# Designing an antibody Fv against MKP1

The target is protein-tyrosine-phosphatase MKP1 from Arabidopsis thaliana.

Target sequence: ECSKVADHIYVGGDAVAKDKSILKNNGITHILNCVGFICPEYFKSDFCYRSLWLQDSPSEDITSILYDVFDYFEDVREQSGRIFVHCCQGVSRSTSLVIAYLMWREGQSFDDAFQYVKSARGIADPNMGFACQLLQCQKRVHA

Starting Fv, with VH and VL each numbered sequentially: VH: EVQLVESGGGLVQPGRSLRLSCTASGFTFSRAWMDWVRQAPGKGLEWVAEIRSSKDSYATYYAESVKGRFTISRDDSKSIVYLQMNSLRTEDTALYYCARLFYNEWYMDVWGKGTTVTVSS VL: DIQMTQSPSSVSASVGDRVTITCRASQSVNSYLNWYQQKPGKAPKLLIYYASNLQSGVPSRFSGSGSGTDFTLTISSLQPEDFASYFCQQGYSTPLTFGGGTKVEME

In silico complex, binder last:
Amino acid sequence: ECSKVADHIYVGGDAVAKDKSILKNNGITHILNCVGFICPEYFKSDFCYRSLWLQDSPSEDITSILYDVFDYFEDVREQSGRIFVHCCQGVSRSTSLVIAYLMWREGQSFDDAFQYVKSARGIADPNMGFACQLLQCQKRVHA
Amino acid sequence: EVQLVESGGGLVQPGRSLRLSCTASGFTFSRAWMDWVRQAPGKGLEWVAEIRSSKDSYATYYAESVKGRFTISRDDSKSIVYLQMNSLRTEDTALYYCARLFYNEWYMDVWGKGTTVTVSS
Amino acid sequence: DIQMTQSPSSVSASVGDRVTITCRASQSVNSYLNWYQQKPGKAPKLLIYYASNLQSGVPSRFSGSGSGTDFTLTISSLQPEDFASYFCQQGYSTPLTFGGGTKVEME
């Protein structure tokens, strides 16, 4: 299932990532693959890919890459593109990055950004470590 | 005014090499995706090669008919796209166009006038 | 590779005629279908992108329709400058492929 979670940001799992028709029907131009060590770039020449290597583990540090991800989301917005962000099931890794972006871009609290993403994608459920990390960096991303 | 001007075409023998150039002006070249499309005499259009922007790591893609023989490259400081054509064959004879690709809907909105490549013995 | 088939290969028409050109894809291309005009000795010129959007500067007598596999370019009232060849091109999947063209010529 491909969920629109912001004007230019879509989220899903591997099942959507390997379905070109769904991606093209949603006007996707860019793909952020959070699990590059598991999922390949299924349609290399048909989209712009960027890969990250995130584990769905409470000990995985996502705060160190957030501003690089924000810059990429903003680059896509400035080019009038649409970005599909995925992990394996579109539950924890991909949704955590979007939640962080909404906190930064819109000035939302973690709770508000999470509820916004969850209203668009009901299975959104960052692992406890990601949630804690985003809560801890809330002041920094709001600055 | 947005312009693309190709050069470097000519008459060459099979097996030889030729380098085409495409000079761009009037737009932000470093952000654009650039393609080569060819048209054999009296025939339709055939996509040849594409090079993407620096934000896409200058990724390159080729038609199967030219893969391994042609190399697309660019110099953003000069706003030039190149097509290095090695091991040329008679079937490579065509008018070669440089085009700017708009990747959102995958259309070519700006084309050059083309440069002619004739490969014959 | 997605094959693009245009019909007819040529059409004879008079100024003022309504001209319809069709393009069929070998598989669905959603709405990623573009139309170009090419006059003898000239580069192609974009007319329609994404099935139905008129490129800036293109007269409103040109229109495009269709989705999936079947697409149509229509010239509502042919003008003298419209005698040219017309090509469709799919943008759904690389390699990008073009139709064989339709030549619109004076009757």
């Amino acid at each position: 299932e491909c969920s629109k979670v912001a004007d230019h940001i879509y989220v899903g799992g591997d099942a959507v990532a390997k379905d070109k028709s769904i991606l093209k029907n949603n006007g996707i131009t860019h793909i952020l693959n959070c699990v590059g060590f598991i999922c390949p770039e299924y349609f290399k020449s048909d989209f712009c890919y960027r890969s990250l290597w995130l584990q769905d583990s409470p000990s995985e540090d996502i705060t160190s890459i957030l501003y690089d991800v924000f810059d990429y989301f903003e680059d896509v917005r400035e080019q009038s593109g649409r970005i599909f962000v995925h992990c394996c099931q579109g539950v924890s890794r991909s949704t955590s990055l979007v939640i962080a972006y909404l906190m930064w871009r819109e000035g939302q609290s973690f709770d508000d950004a999470f509820q916004y993403v969850k209203s668009a994608r009901g299975i959104a459920d960052p692992n406890m470590g990601f949630a804690c990390q985003l809560l801890q960096c809330q002041k920094r991303v709001h600055a | 005014e947005v312009q693309l001007v190709e050069s470097g075409g000519g008459l060459v023998q099979p097996g030889r090499s030729l380098r085409l150039s495409c000079t761009a002006s009037g737009f932000t070249f470093s952000r654009a995706w650039m393609d080569w499309v060819r048209q054999a005499p009296g025939k339709g259009l055939e996509w040849v090669a594409e090079i993407r922007s620096s934000k896409d790591s200058y990724a390159t893609y080729y038609a199967e008919s030219v893969k391994g023989r042609f190399t697309i490259s660019r110099d953003d400081s000069k706003s030039i796209v190149y097509l290095q054509m090695n091991s040329l064959r008679t079937e490579d004879t065509a008018l070669y166009y440089c085009a700017r690709l708009f990747y959102n809907e995958w259309y070519m909105d700006v084309w050059g006038k083309g440069t002619t490549v004739t490969v014959s013995s | 590779d997605i094959q693009m088939t245009q019909s007819p290969s040529s059409v004879s028409a008079s100024v003022g005629d309504r001209v319809t050109i069709t393009c069929r894809a070998s598989q669905s291309v959603n709405s990623y279908l573009n139309w170009y005009q090419q006059k003898p000795g000239k580069a192609p010129k974009l007319l329609i992108y994404y099935a139905s959007n008129l490129q800036s500067g293109v007269p409103s007598r040109f229109s495009g329709s269709g989705s999936g596999t079947d697409f149509t370019l229509t010239i509502s009232s042919l003008q003298p400058e419209d005698f040219a060849s017309y090509f469709c091109q799919q943008g759904y999947s690389t390699p990008l492929t073009f139709g064989g063209g339709t030549k619109v010529e004076m009757e």

All structures and outcomes here are computed predictions, and none has been measured in a laboratory.

## The CDR loops and their aromatic residues

Q: What does VH Arg52→Thr + VH Tyr103→Glu + VL Tyr32→Glu do to the starting design?

A: Predicted affinity decreases sharply. Originally, VH Arg52 hydrogen-bonds to the backbone of target Ser45 and Phe47, VH Tyr103 lies against target Thr29, His30 and Gln79, and VL Tyr32 holds target Lys24. The mutant cannot be placed reliably. Losing arginine's reach and both rings probably removes important anchors, though their shares cannot be separated. The starting design stays.

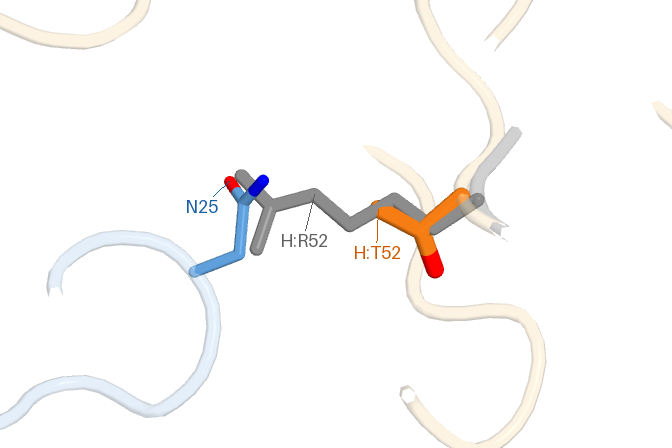
VH Arg52→Thr with target Asn25, the old binder overlaid on the new pose (old side chain gray, new orange, target residues blue). These views use one predicted model apiece and draw its polar contacts as dashes; the discussion ignores those that don't recur across predictions.

Q: How does VH Trp106→Arg + VL Tyr92→Trp, in CDR-H3 and CDR-L3, fare?

A: Predicted binding is much weaker, and the pair is dropped. VH Trp106 normally rests on target Asp46, and VL Tyr92 on target Lys20 and Lys24. Arginine might seem a natural partner for aspartate, but the new complex is too uncertain to show any pairing. The original ring shapes may matter more.

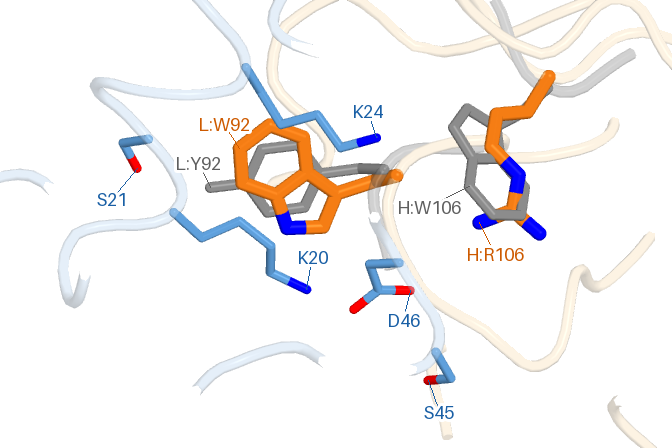
VL Tyr92→Trp + VH Trp106→Arg with target Lys20, Lys24, Ser45 and Asp46.

Q: What follows from VH Asp56→Glu + VH Leu101→Tyr + VL Asn30→Ser?

A: Predicted affinity decreases, so the starting design remains. VH Glu56 still meets target Cys48, VL Ser30 only grazes target Asn25, and neither residue at VH 101 steadily touches MKP1. However, VH Trp106 moves from target Asp46 to Lys24 and Thr29, and VL Tyr92 leaves target Lys20. The bulkier VH Tyr101 may be reshaping CDR-H3.

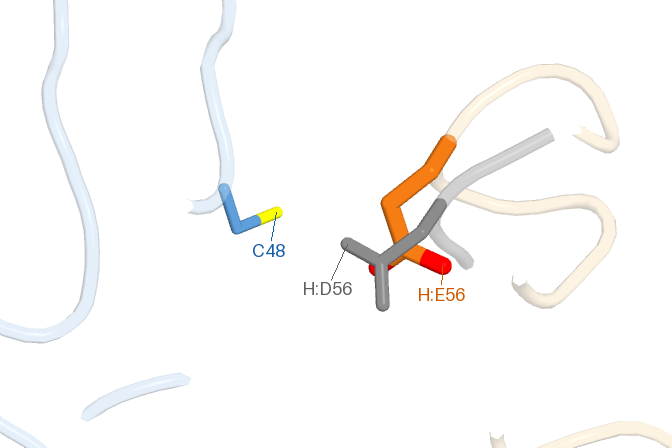
VH Asp56→Glu with target Cys48.

## CDR-L1 and the helix around target Asn25

Q: What happens with VH Phe102→Tyr + VL Asn30→Ser?

A: Predicted binding is about the same, and neither mutation is kept. With its added hydroxyl, VH Tyr102 just reaches target Gln79. VL Asn30 brushes target Ser21, Lys24 and Asn25, whereas the shorter serine brushes only Asn25. Such glancing contacts seem to matter little.

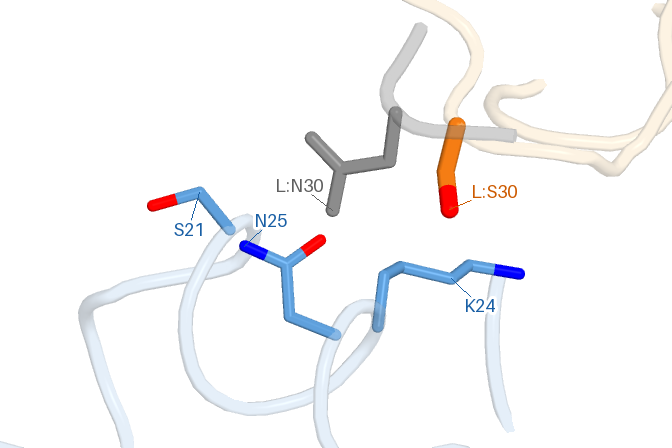
VL Asn30→Ser with target Ser21, Lys24 and Asn25.

Q: Suppose the mutations all fall in CDR-L1, as VL Val29→Ile + VL Asn30→Ser + VL Ser31→Asn?

A: Predicted affinity holds roughly level, and the starting design stays. VL Ser30 now hydrogen-bonds to target Asn25, while its mutated neighbours make no lasting contact. Elsewhere, polar links appear, including a salt bridge from VH Lys55 to target Glu78, but VH Trp33 loses its packing against target Cys48. Gains and losses may cancel.

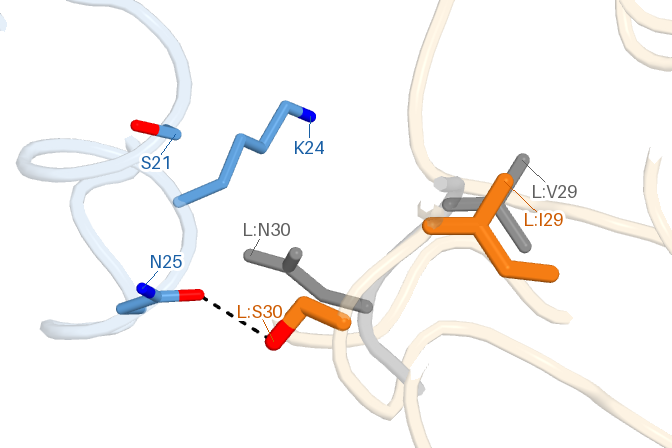
VL Val29→Ile + VL Asn30→Ser with target Ser21, Lys24 and Asn25.

Q: And VH Ala32→Ser + VH Ser53→Asn + VL Asn30→Ser?

A: Predicted binding is stronger, making this the best design so far. VL Ser30 again replaces asparagine's faint contacts with a hydrogen bond to target Asn25, whose amide suits a small hydroxyl partner. That bond also formed in the previous trial, so it is an incomplete explanation. The VH mutations, in CDR-H1 and CDR-H2, make no stable contact with MKP1 and may act through loop shape.

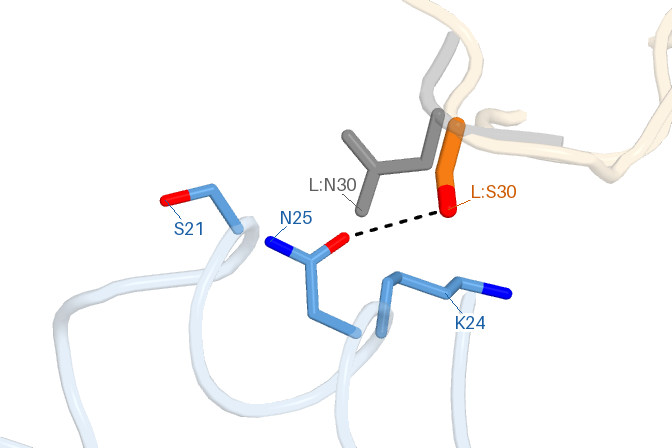
VL Asn30→Ser beside target Ser21, Lys24 and Asn25.

## The VH loops at target Cys48 and Gln79

Q: On this new background, what does VH Asp56→Glu + VH Asn104→His do?

A: Predicted affinity increases, and both mutations are carried forward. VH Glu56 touches target Cys48 as aspartate did. VH His104, like asparagine, sits against target Thr29 and hydrogen-bonds to the backbone of Gln79 and Ser80. VL Tyr92 gains a bond to the backbone of target Ser21. The larger side chains may fit more snugly while keeping similar polar chemistry, but neither can be credited alone.

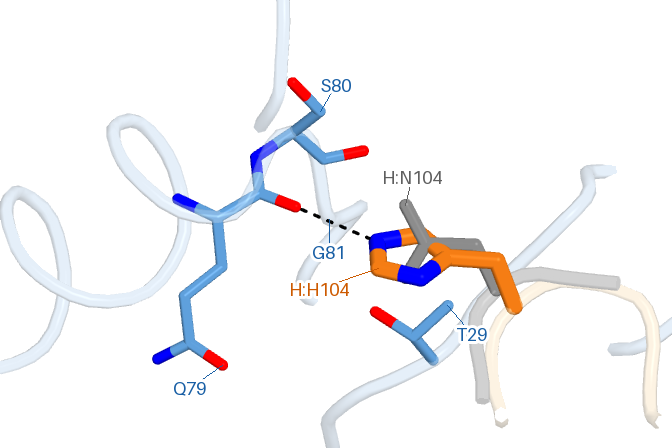
VH Asn104→His with target Thr29, Gln79, Ser80 and Gly81.

Q: What comes of VH Glu56→Asp + VH His104→Asn + VL Tyr50→Arg?

A: Predicted binding is weaker than for the best design so far, which stands. The restored VH residues keep the same partners. In CDR-L2, VL Arg50 skims target Lys24, which tyrosine did not steadily reach. Like charges are poor neighbours, but undoing the previous trial could explain the decline by itself.

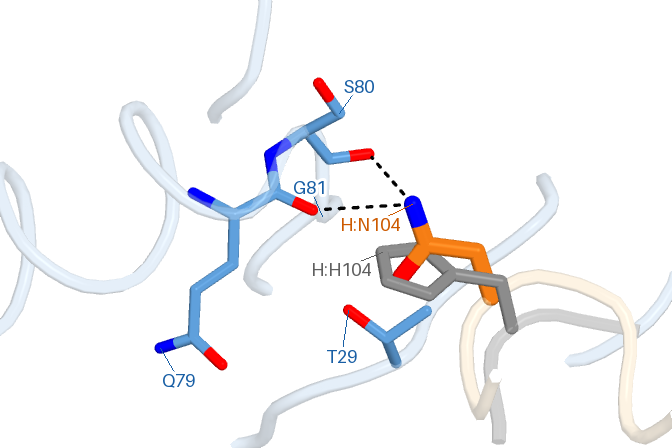
VH His104→Asn with target Thr29, Gln79, Ser80 and Gly81.

Q: What if the combination is VH Glu56→Asp + VH His104→Asn + VH Glu105→Asp?

A: Predicted affinity decreases greatly, and the set is discarded. VH Asn104 bonds to the backbone of target Ser80 but no longer Gln79, and VL Tyr92 loses its bond to target Ser21. Neither acid at VH 105 consistently contacts MKP1. Because the same reversions accompany a smaller fall in the previous trial, shortening VH Glu105 may disturb CDR-H3 from within.

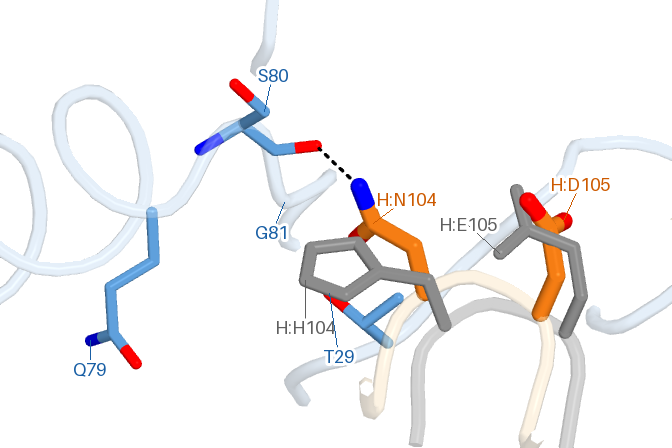
VH His104→Asn + VH Glu105→Asp with target Thr29, Gln79, Ser80 and Gly81.

## CDR-H2 and the framework near target Lys44

Q: How does the design respond to VH Arg31→Gly + VH Tyr61→Trp?

A: Predicted binding hardly changes, and the pair is not kept. At framework position VH 61, tryptophan covers target Lys44 and Ser45 as tyrosine did, but loses the hydrogen bond to the Lys44 backbone. VH Arg52 picks up a bond to that backbone, perhaps compensating. VH 31, in CDR-H1, has no settled target partner either way.

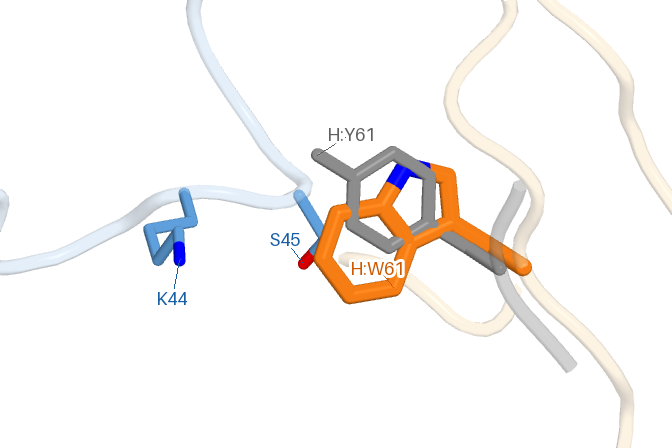
VH Tyr61→Trp with target Lys44 and Ser45.

Q: What about VH Tyr61→Trp + VH Glu64→Asp, both in the framework?

A: Predicted affinity is again essentially unchanged, so the best design so far remains. VH Trp61 keeps the packing without the hydrogen bond, and neither acid at VH 64 engages MKP1. Together, these trials suggest that either aromatic ring can serve against target Lys44 and Ser45.

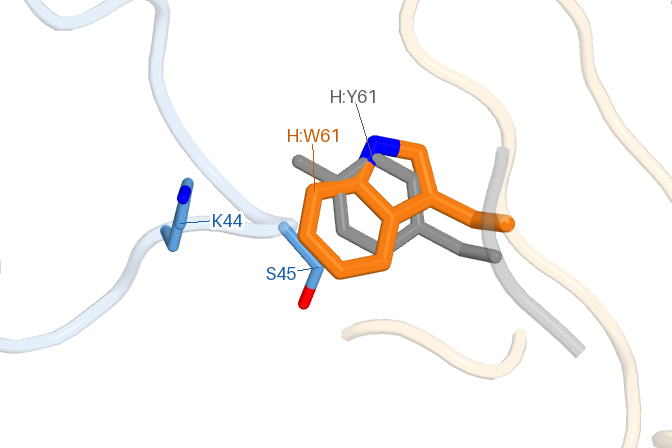
VH Tyr61→Trp beside target Lys44 and Ser45.

Q: Where does VH Arg31→Gly + VH Ser57→Tyr + VH Ala59→Tyr lead?

A: Predicted binding stays about level, and the set is left behind. The small CDR-H2 residues had no steady target partners. Now VH Tyr57 grazes target Arg50, while VH Tyr59 lies against target Lys44 and hydrogen-bonds to it. VH Tyr61 loses its own hold on that lysine, so one tyrosine seems simply to replace another.

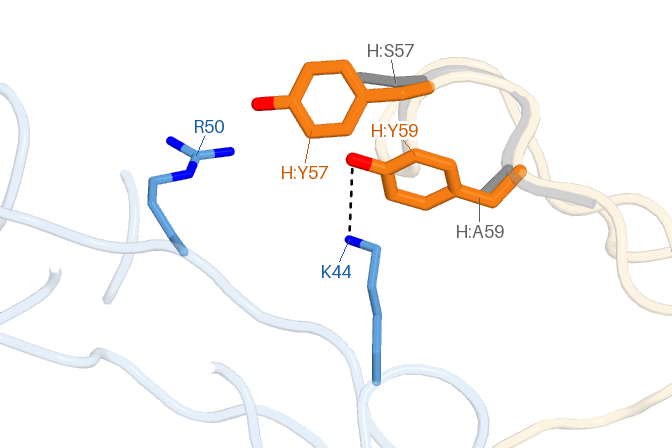
VH Ser57→Tyr + VH Ala59→Tyr with target Lys44 and Arg50.

Q: And VH Ser57→Tyr + VH Ala59→Tyr by themselves?

A: Predicted affinity increases slightly, and this becomes the best design so far. VH Tyr57 again brushes target Arg50, but VH Tyr59 makes no lasting contact. VH Tyr61 keeps its bond to the backbone of target Lys44, and VH Arg52 adds another. Only the retained VH Arg31 distinguishes this from the previous trial, and it has no regular target contact to explain the small difference.

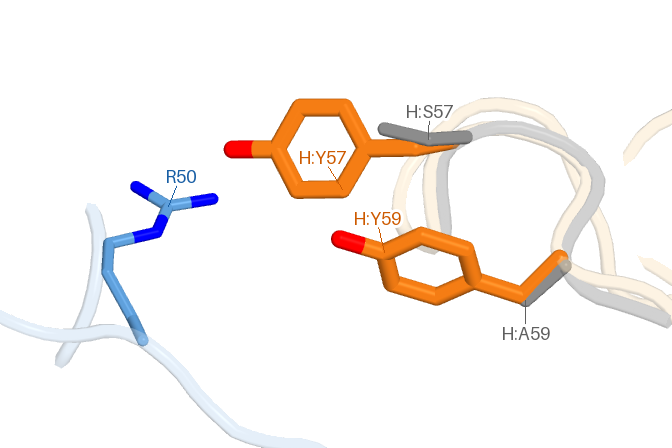
VH Ser57→Tyr + VH Ala59→Tyr with target Arg50.

## CDR-L3 and CDR-H3

Q: What is the effect of VH Arg31→Gly + VH Ser54→Lys + VL Thr94→Trp?

A: Predicted binding is far weaker, and the mutations are rejected. VL Thr94 hydrogen-bonds through its hydroxyl to target Ser45 and Asp46. Tryptophan keeps the packing on Ser45 and a backbone bond to Asp46, but loses the side-chain bonds. VH Arg52 also lets go of target Lys44. Neither mutated VH position steadily touches MKP1, so losing threonine is the likeliest cause, although it is not tested alone.

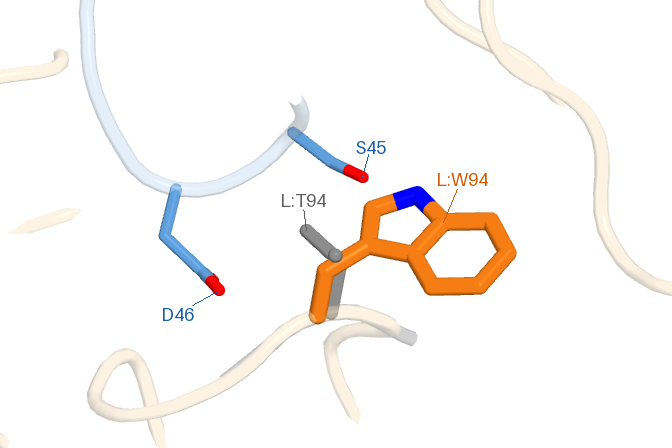
VL Thr94→Trp with target Ser45 and Asp46.

Q: What does VH Tyr103→Ser do?

A: Predicted affinity decreases, so tyrosine stays. Its ring lies across target Thr29, His30 and Cys48, and it hydrogen-bonds to target Gln79. Serine maintains none of these contacts, and neighbouring VH His104 loses its bond to the Gln79 backbone. This single mutation isolates the position, and suggests that a hydroxyl needs the ring's reach and surface to be useful here.

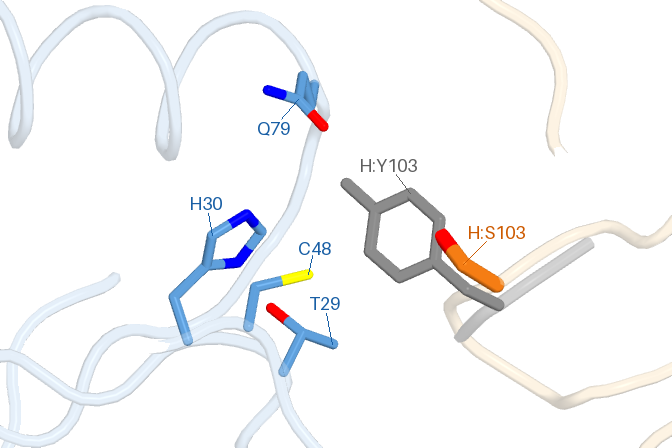
VH Tyr103→Ser with target Thr29, His30, Cys48 and Gln79.

## The whole interface

The overall best design carries VH Ala32→Ser + VH Ser53→Asn + VH Asp56→Glu + VH Ser57→Tyr + VH Ala59→Tyr + VH Asn104→His + VL Asn30→Ser. Its predicted binding is far stronger than the starting design's, and its interface is modelled with confidence.

Final sequence: VH: EVQLVESGGGLVQPGRSLRLSCTASGFTFSRSWMDWVRQAPGKGLEWVAEIRNSKEYYYTYYAESVKGRFTISRDDSKSIVYLQMNSLRTEDTALYYCARLFYHEWYMDVWGKGTTVTVSS VL: DIQMTQSPSSVSASVGDRVTITCRASQSVSSYLNWYQQKPGKAPKLLIYYASNLQSGVPSRFSGSGSGTDFTLTISSLQPEDFASYFCQQGYSTPLTFGGGTKVEME

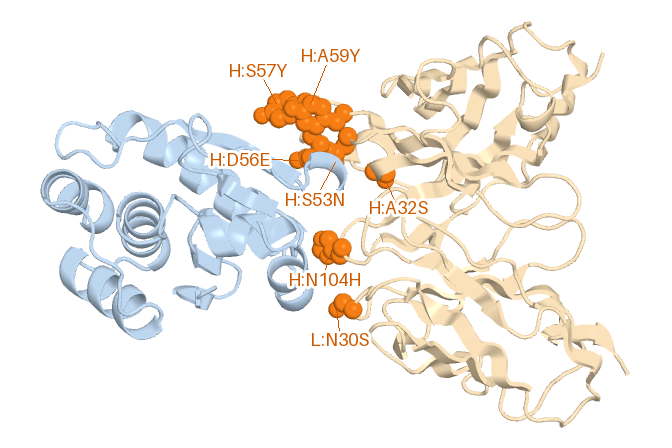
The final complex, with MKP1 pale blue, the Fv pale orange and side chains that differ from the start as orange spheres.

The predictions favor aromatic surfaces supported by hydrogen bonds. VH Tyr103 covers target Thr29, His30 and Cys48, VH Trp33 meets target Cys48, and VH Trp106 rests on target Asp46. VL Tyr32 and Tyr92 lie along the target's Lys20–Lys24 stretch, while VH 61 accepts tyrosine or tryptophan.

Among polar residues, they favor a long donor at VH Arg52 for the backbone of target Lys44, Ser45 and Phe47, and small hydroxyl side chains at VL Thr94 for target Ser45 and Asp46 and at VL Ser30 for target Asn25. VH Glu56 and His104 are favored as a pair. These preferences all come from combined mutations. The salt bridge from VH Lys55 to target Asp75 and the bond from VL Ser93 to target Lys20 persist, but are untested.

The predictions argue against shrinking VH Tyr103 and, less certainly, against replacing interface aromatics with charged residues, adding bulk at VL 94 or VH 101, or shortening VH Glu105.